Interviewer: The target is the ribonuclease P protein component from Chloroflexota.

Target sequence: MHKKHRLRANADIERLRREGRSQAHPLLVILMLPNDREISRFGFAVGRRIGNAARRNQIKRRMREAVRHRLARQEVSSGWDVLLIARRPIAEASYQQVDEAIGLLLRRAKLVNEGLL

Starting minibinder: DEEFEWFVGKSYIELSESGSEEIANAGDKAYDLLIEIMSGKLSEKEKEEHRSEIEKIIKEGKEKLAKLNQ

The predicted pose of the binder on its target:
Amino acid sequence: MHKKHRLRANADIERLRREGRSQAHPLLVILMLPNDREISRFGFAVGRRIGNAARRNQIKRRMREAVRHRLARQEVSSGWDVLLIARRPIAEASYQQVDEAIGLLLRRAKLVNEGLL
Amino acid sequence: DEEFEWFVGKSYIELSESGSEEIANAGDKAYDLLIEIMSGKLSEKEKEEHRSEIEKIIKEGKEKLAKLNQ
């Protein structure tokens, strides 16, 4: 995922945890807030309760890839900071299920471009 | 409603990141009940019972978290 779309600063992540709008899904929680930028930024959290380090990194890579390909296709609206937080059931999910979950959440949050592109 | 979903989501994050397995499990239980409410499979009475149970779980979990931080 291109570095311009990475949400990394602790202060931005903490503000999102404190003030972010949330939507529920069995596999993950989305938190989102408007930003003053021309692009959307994405962060990913996979807690220690999900699995060992290798498993957590694999899950994080899947979440990043699901976002990455939508960004590459210009399917994502600009101007949002987003944090995706894994829930324990994600450990049993296929990549396809993770990808579909992220797609559903982005659509419900109205972060999807429906243009002719 | 959207405000309740936000309240549960925020509470889930707080409880799940507490460092206590017991408190994190309470967060999971509360969130699973929220998912059931959103499933479209519950009567309005059942949804209200779930909301009340969620609030109880979260309140007790936050009280335990406060004691853990003493």

Designer: Every structure and change in binding described here is computed, not measured.

Interviewer: The first round is G19K, at a binder loop glycine with no steady target contact. Is affinity likely to rise or fall?

Designer: Probably neither, so the starting design remains the template. The lysine only grazes the target's Arg48, and binder Glu21 loses its salt bridge to Arg49 at no evident cost.

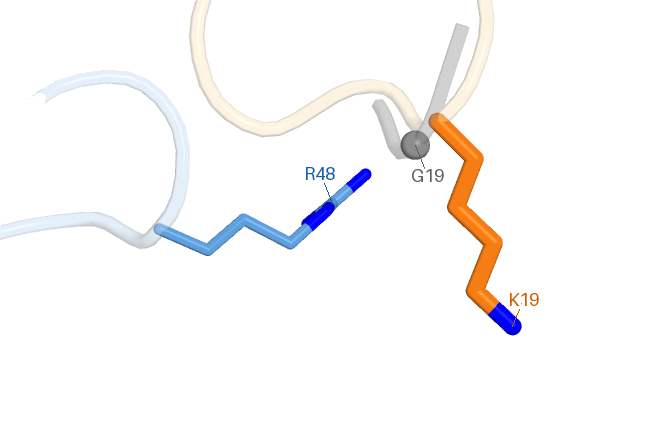
G19K near target Arg48, with the old side chain gray, the new one orange and target residues blue. The close-ups each come from a single predicted structure, whose polar contacts are dashed; some don't hold up in repeat predictions, and the text doesn't count them.

Interviewer: Next come E5R, W6F and Y31R. Binder Glu5 touches the target's Gln23 and Ala24, Trp6 its Gly20 and Arg21, and Tyr31 its Ala24, His25, Val29 and Arg87. Is this a gain-of-binding variant?

Designer: No, predicted binding falls sharply, and no reliable complex emerges. Added arginines may be repelled by this arginine-rich surface, but no single replacement can be blamed.

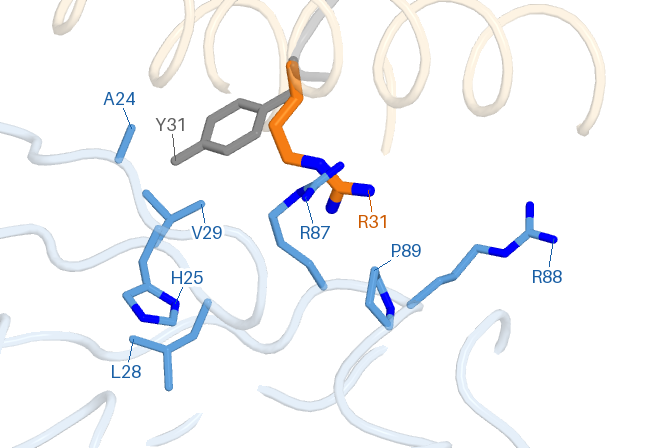
Y31R overlaid on the template's pose, near target Ala24, His25, Val29 and Arg87.

Interviewer: D28H replaces the binder's second-helix aspartate that forms a salt bridge with target Arg49. Is binding preserved?

Designer: No, it is predicted to be greatly reduced, with the placement uncertain. Histidine is bulkier and lacks the negative charge, so it probably fits poorly among the target's arginines.

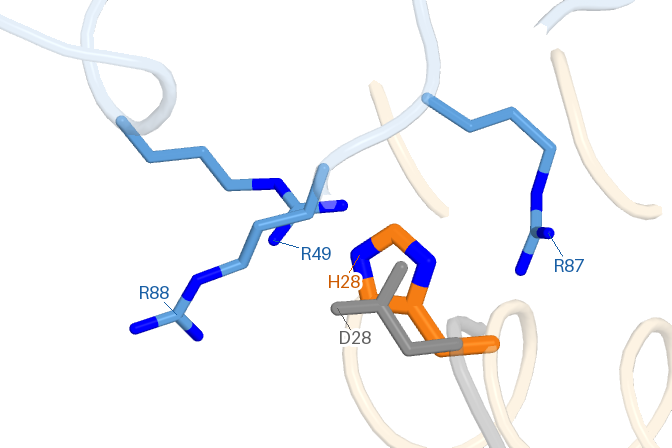
D28H with target Arg49, Arg87 and Arg88.

Interviewer: Now I13T, E21P and D32S. Binder Ile13 rests on the target's Leu31 and Ile85, Glu21 pairs with its Arg49 and Arg88, and Asp32 with its Arg87. Would this bind less well than the template?

Designer: Yes, far less well in the prediction, which finds no convincing arrangement. Reduced hydrophobic contact, lost acidic groups and a proline in the second helix could each contribute.

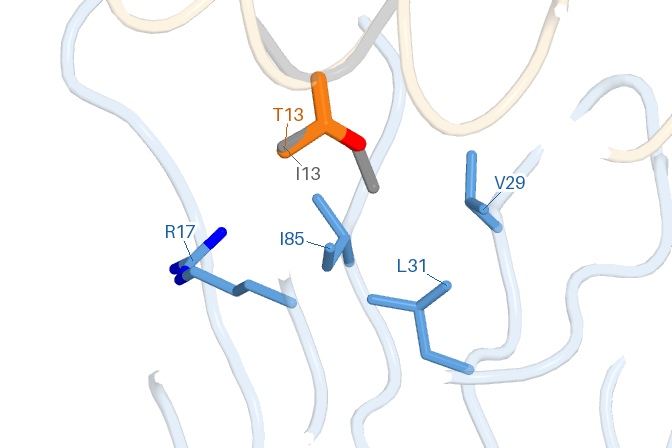
I13T overlaid on the template's pose, near target Val29, Leu31 and Ile85.

Interviewer: G9P changes a glycine in the binder's first helix that just brushes target Ser22. Would you expect affinity to be gained or lost?

Designer: It is likely gained, and this becomes the template. Pro9 packs against the target's Ala24. Binder Trp6 gains a backbone hydrogen bond to Ser22, Lys10 bonds to the backbone of Gly20, and Tyr31 settles against His25, while binder Glu5 and Leu34 lose contacts. Proline often disrupts helices, but here its compact ring may fill space that glycine leaves empty.

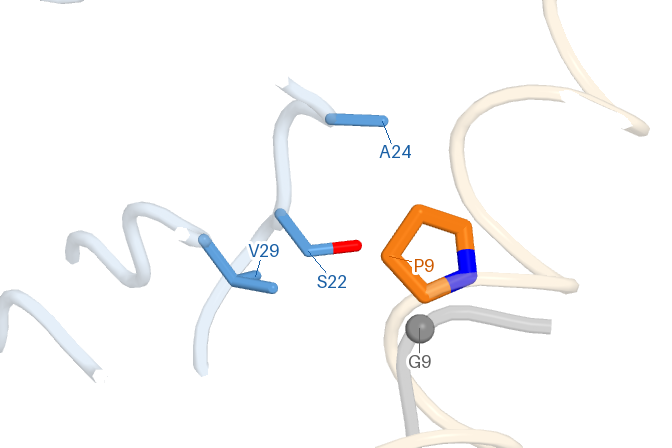
G9P with target Ser22, Ala24 and Val29.

Interviewer: Then W6D, S20D and D32N. Binder Trp6 lies against the target's Arg21 and Ser22, Ser20 is a loop residue without a steady partner, and Asp32 pairs with target Arg87. Should this count as a gain?

Designer: Yes, it gains predicted binding, and all three carry forward. Asp6 hydrogen-bonds to both the backbone and side chain of target Ser22. Asn32 holds Arg87 through a hydrogen bond, and Asp20 makes no lasting contact. A small polar residue may suit the exposed strand at Ser22, though the credit belongs to the set.

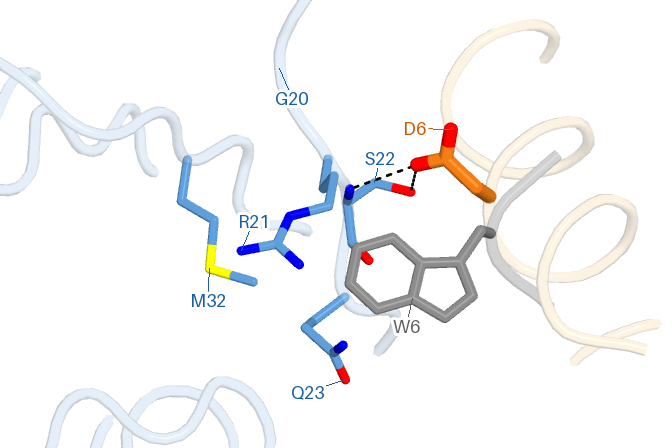
W6D with target Gly20, Arg21 and Ser22.

Interviewer: E55R reverses a charge in the binder's third helix, where Glu55 has no regular target contact. Does binding survive?

Designer: It is predicted to survive and improve, so Arg55 joins the template. The arginine also stays clear of the target. Binder Tyr31 gains a hydrogen bond to the backbone of target Leu28, but the contacts don't explain how such a distant replacement helps.

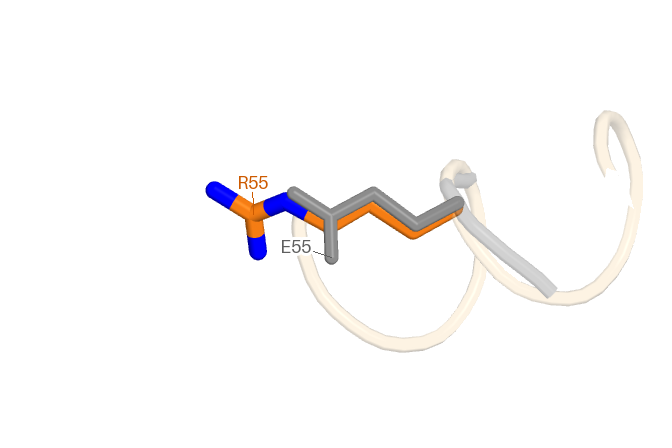
E55R, with no target residue close enough to be drawn.

Interviewer: N25L replaces a binder asparagine that hydrogen-bonds to target Arg49. Would the variant bind less well?

Designer: No, about as well by the prediction, and the template keeps Asn25. Leucine only skims the target's Arg49 and Arg88. The hydrogen bond seems dispensable, perhaps because binder Glu21 and Asp28 also engage Arg49.

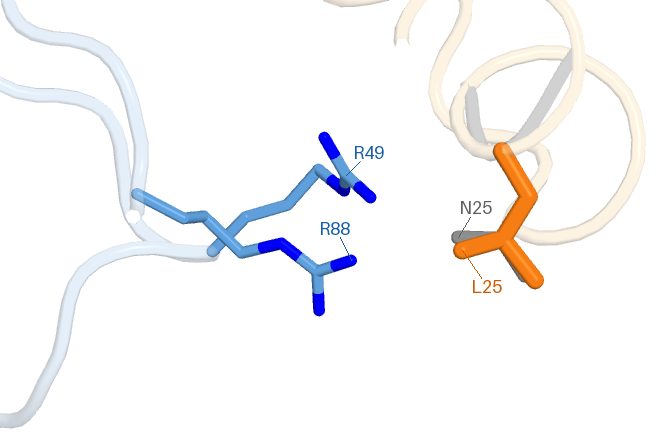
N25L with target Arg49 and Arg88.

Interviewer: Consider E5N, K10I and I35E. Binder Glu5 now grazes target Ser22, Lys10 bonds to the backbone of Gly20, and Ile35 sits against the target's His25 and Pro26. Which way is affinity likely to go?

Designer: Steeply down in the prediction, with no dependable binding position. Isoleucine cannot make lysine's side-chain hydrogen bond, and glutamate puts a charge against a proline ring. Either might matter, but the effects cannot be separated.

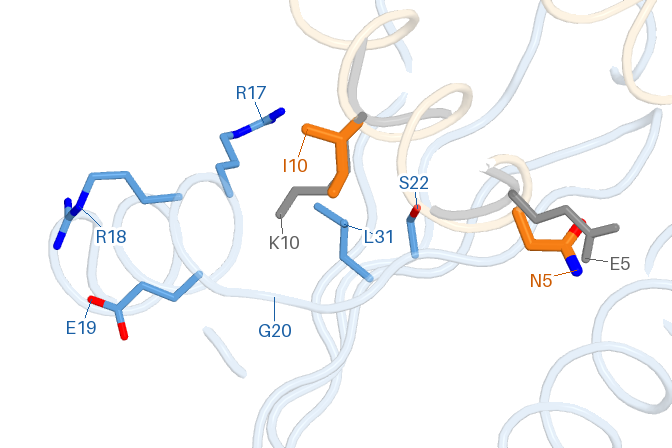
K10I and E5N overlaid on the template's pose, near target Arg18, Gly20 and Ser22.

Interviewer: I13R alters the binder's first-helix isoleucine that packs against target Leu31 and Ile85. Is that a gain-of-binding variant?

Designer: No, the predicted loss is large, and the complex cannot be modelled with confidence. Arginine probably forces a charge into a hydrophobic patch, close to the target's own Arg17. This replacement stands alone, so position 13 is clearly sensitive.

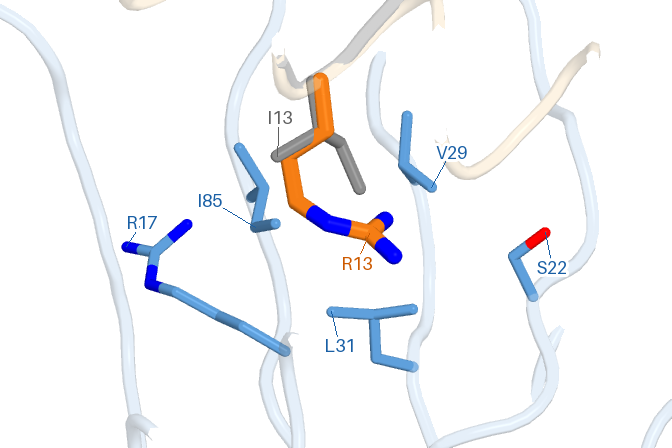
I13R overlaid on the template's pose, near target Arg17, Leu31 and Ile85.

Interviewer: K10R swaps the binder lysine that bonds to the backbone of target Gly20. Is binding preserved?

Designer: Yes, the prediction is essentially unchanged, and Lys10 stays. Arginine keeps that bond and also reaches the backbone of target Arg18. Both long side chains donate hydrogen bonds, which may be all this position needs.

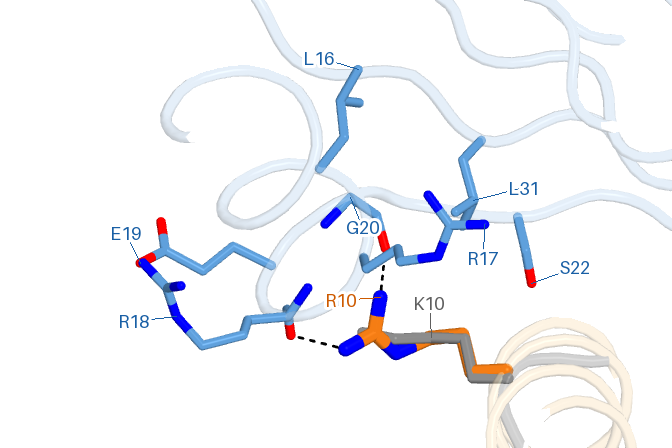
K10R with target Arg18, Glu19 and Gly20.

Interviewer: Now Y31Q. The binder's Tyr31 packs against target Ala24, His25, Val29 and Arg87, and bonds to the backbones of His25 and Leu28. Would glutamine bind less well?

Designer: Yes, predicted binding is weaker, so tyrosine stays. Gln31 retains only the packing against Arg87. New contacts from binder Pro9 to Gln23 and Asn25 to Arg88 do not compensate. Tyrosine likely suits this site because its ring covers nonpolar surface while its hydroxyl reaches the target's backbone.

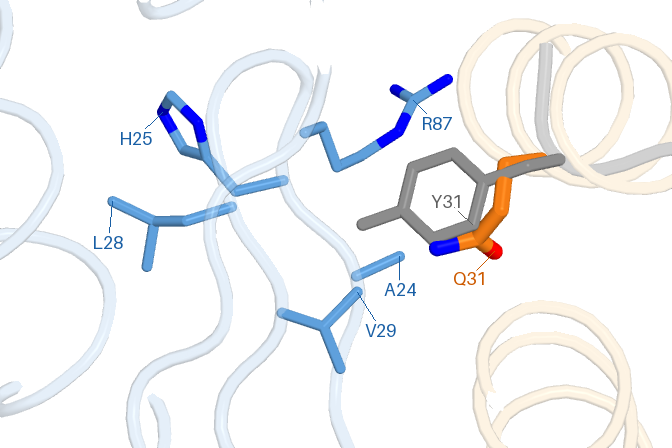
Y31Q with target Ala24, His25, Leu28, Val29 and Arg87.

Interviewer: I35L changes the binder residue resting on target His25 and Pro26. Do you expect a gain or a loss?

Designer: Neither; affinity probably holds, and the template is unchanged. Leucine covers the same residues, and binder Met38 now packs against target Ala24. This loop appears to accept either shape of hydrophobic side chain.

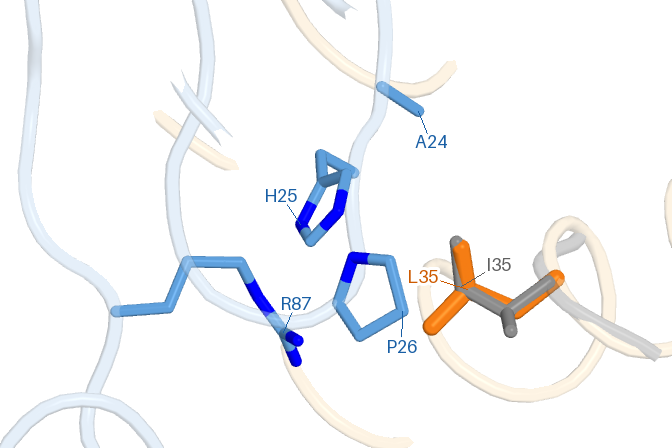
I35L with target Ala24, His25 and Pro26.

Interviewer: Next are P9L, Y12N and I35P. Binder Pro9 touches the target's Ser22 and Ala24, Tyr12 its Val29 and Arg87, and Ile35 its His25 and Pro26. Does this set gain binding?

Designer: No, it loses heavily in the prediction and has no trustworthy pose. Leucine might crowd position 9, asparagine gives up an aromatic ring, and proline could distort the second helix. Which matters most is unresolved.

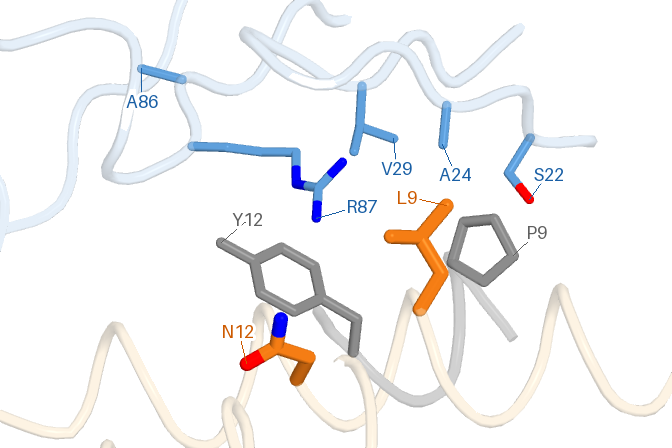
P9L and Y12N with target Ser22, Ala24, Val29 and Arg87.

Interviewer: Take D6Q, P9V and M38A. In the template, Asp6 forms a salt bridge with target Arg21 and hydrogen bonds with Ser22. Pro9 touches the target's Ser22 and Ala24, and Met38 lightly meets its Ala24 and Arg108. Is binding retained?

Designer: Yes, it is predicted to be about the same, and none is adopted. Gln6 still bonds to Ser22, Val9 packs against Ser22 and Val29, and Ala38 makes no steady contact. Binder Glu5, Lys10 and Glu17 gain contacts, while Tyr31 loses its bond to Leu28. This suggests another compact side chain can stand in for proline, at least in this combination.

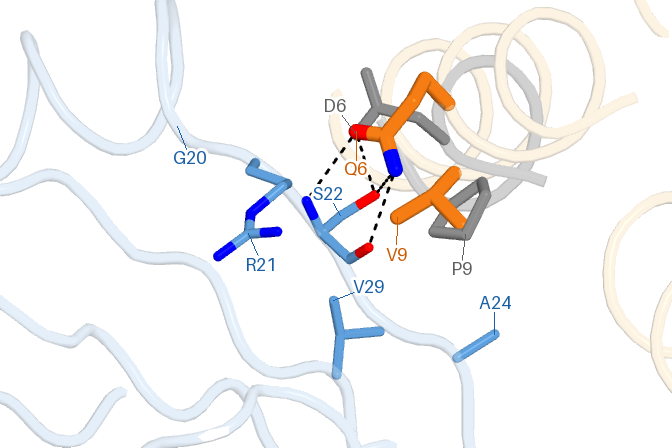
D6Q and P9V with target Arg21, Ser22, Ala24 and Val29.

Interviewer: E17D shortens the binder's acidic partner for target Arg17. Would it bind less well?

Designer: No, modelled binding is comparable, and Glu17 stays. Aspartate keeps the salt bridge, probably because the flexible arginine can accommodate either length.

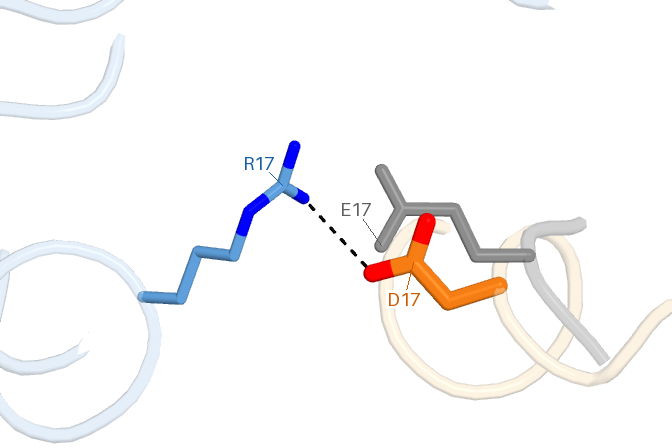
E17D with target Arg17.

Interviewer: D6N removes the charge from binder Asp6, which pairs with target Arg21 and bonds to Ser22. Is affinity likely to move?

Designer: It probably holds, so Asp6 remains. Asparagine keeps the Ser22 hydrogen bonds and packs against Arg21, while binder Lys10 gains a bond to the backbone of Arg18. Together with the glutamine variant, this suggests that hydrogen bonding matters more here than charge.

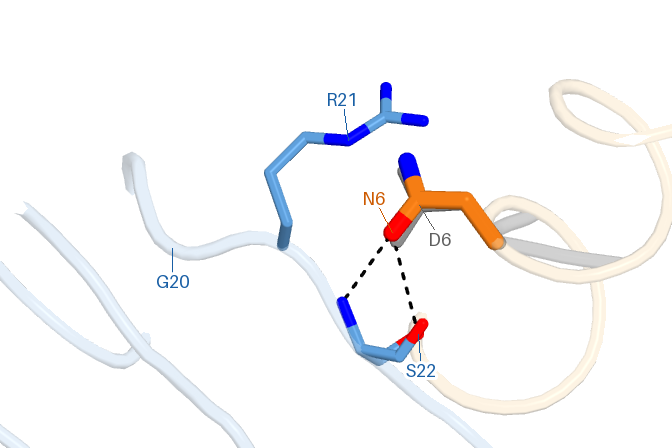
D6N with target Gly20, Arg21 and Ser22.

Interviewer: Which design comes out best overall?

Designer: The template carrying W6D, G9P, S20D, D32N and E55R. It is predicted to bind far better than the start, with a confidently modelled interface.

Final sequence: DEEFEDFVPKSYIELSESGDEEIANAGDKAYNLLIEIMSGKLSEKEKEEHRSEIRKIIKEGKEKLAKLNQ

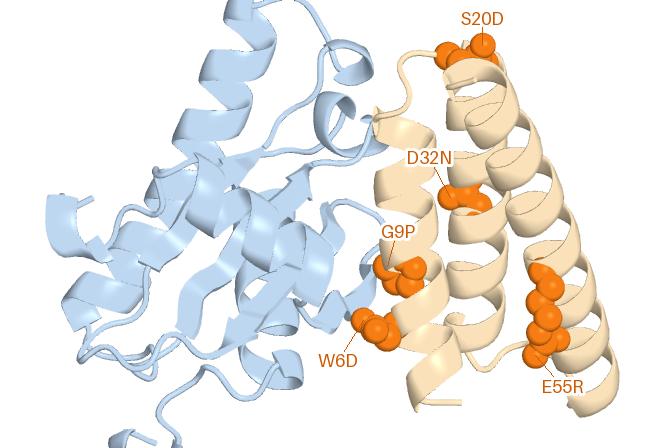
The final complex, with the target pale blue, the binder pale orange and side chains that differ from the start as orange spheres.

Interviewer: What does this target want from a binder?

Designer: The predictions favor a hydrophobic center with polar and acidic residues around it. At the center, binder Ile13 covers the target's Leu31 and Ile85, and Tyr31 combines ring packing with hydrogen bonds to the backbone of His25 and Leu28. Binder Tyr12 lies against Val29 and Arg87, though it is never changed alone. Position 9 favors a compact side chain over glycine, and position 35 takes isoleucine or leucine.

Around that center, the predictions favor a polar group at binder position 6 for target Ser22, and lysine or arginine at 10 for the backbone of Gly20. Either acid serves at 17, opposite target Arg17. Binder Asp28, which pairs with Arg49 and Arg87, is worth keeping, supported by Glu21 and Asn32, while positions 19 and 25 look more tolerant.

The clearest replacements to avoid are arginine at 13, histidine at 28 and glutamine at 31. Prolines in the second helix and arginines at 5 and 31 are also suspect, although that evidence comes only from combined replacements.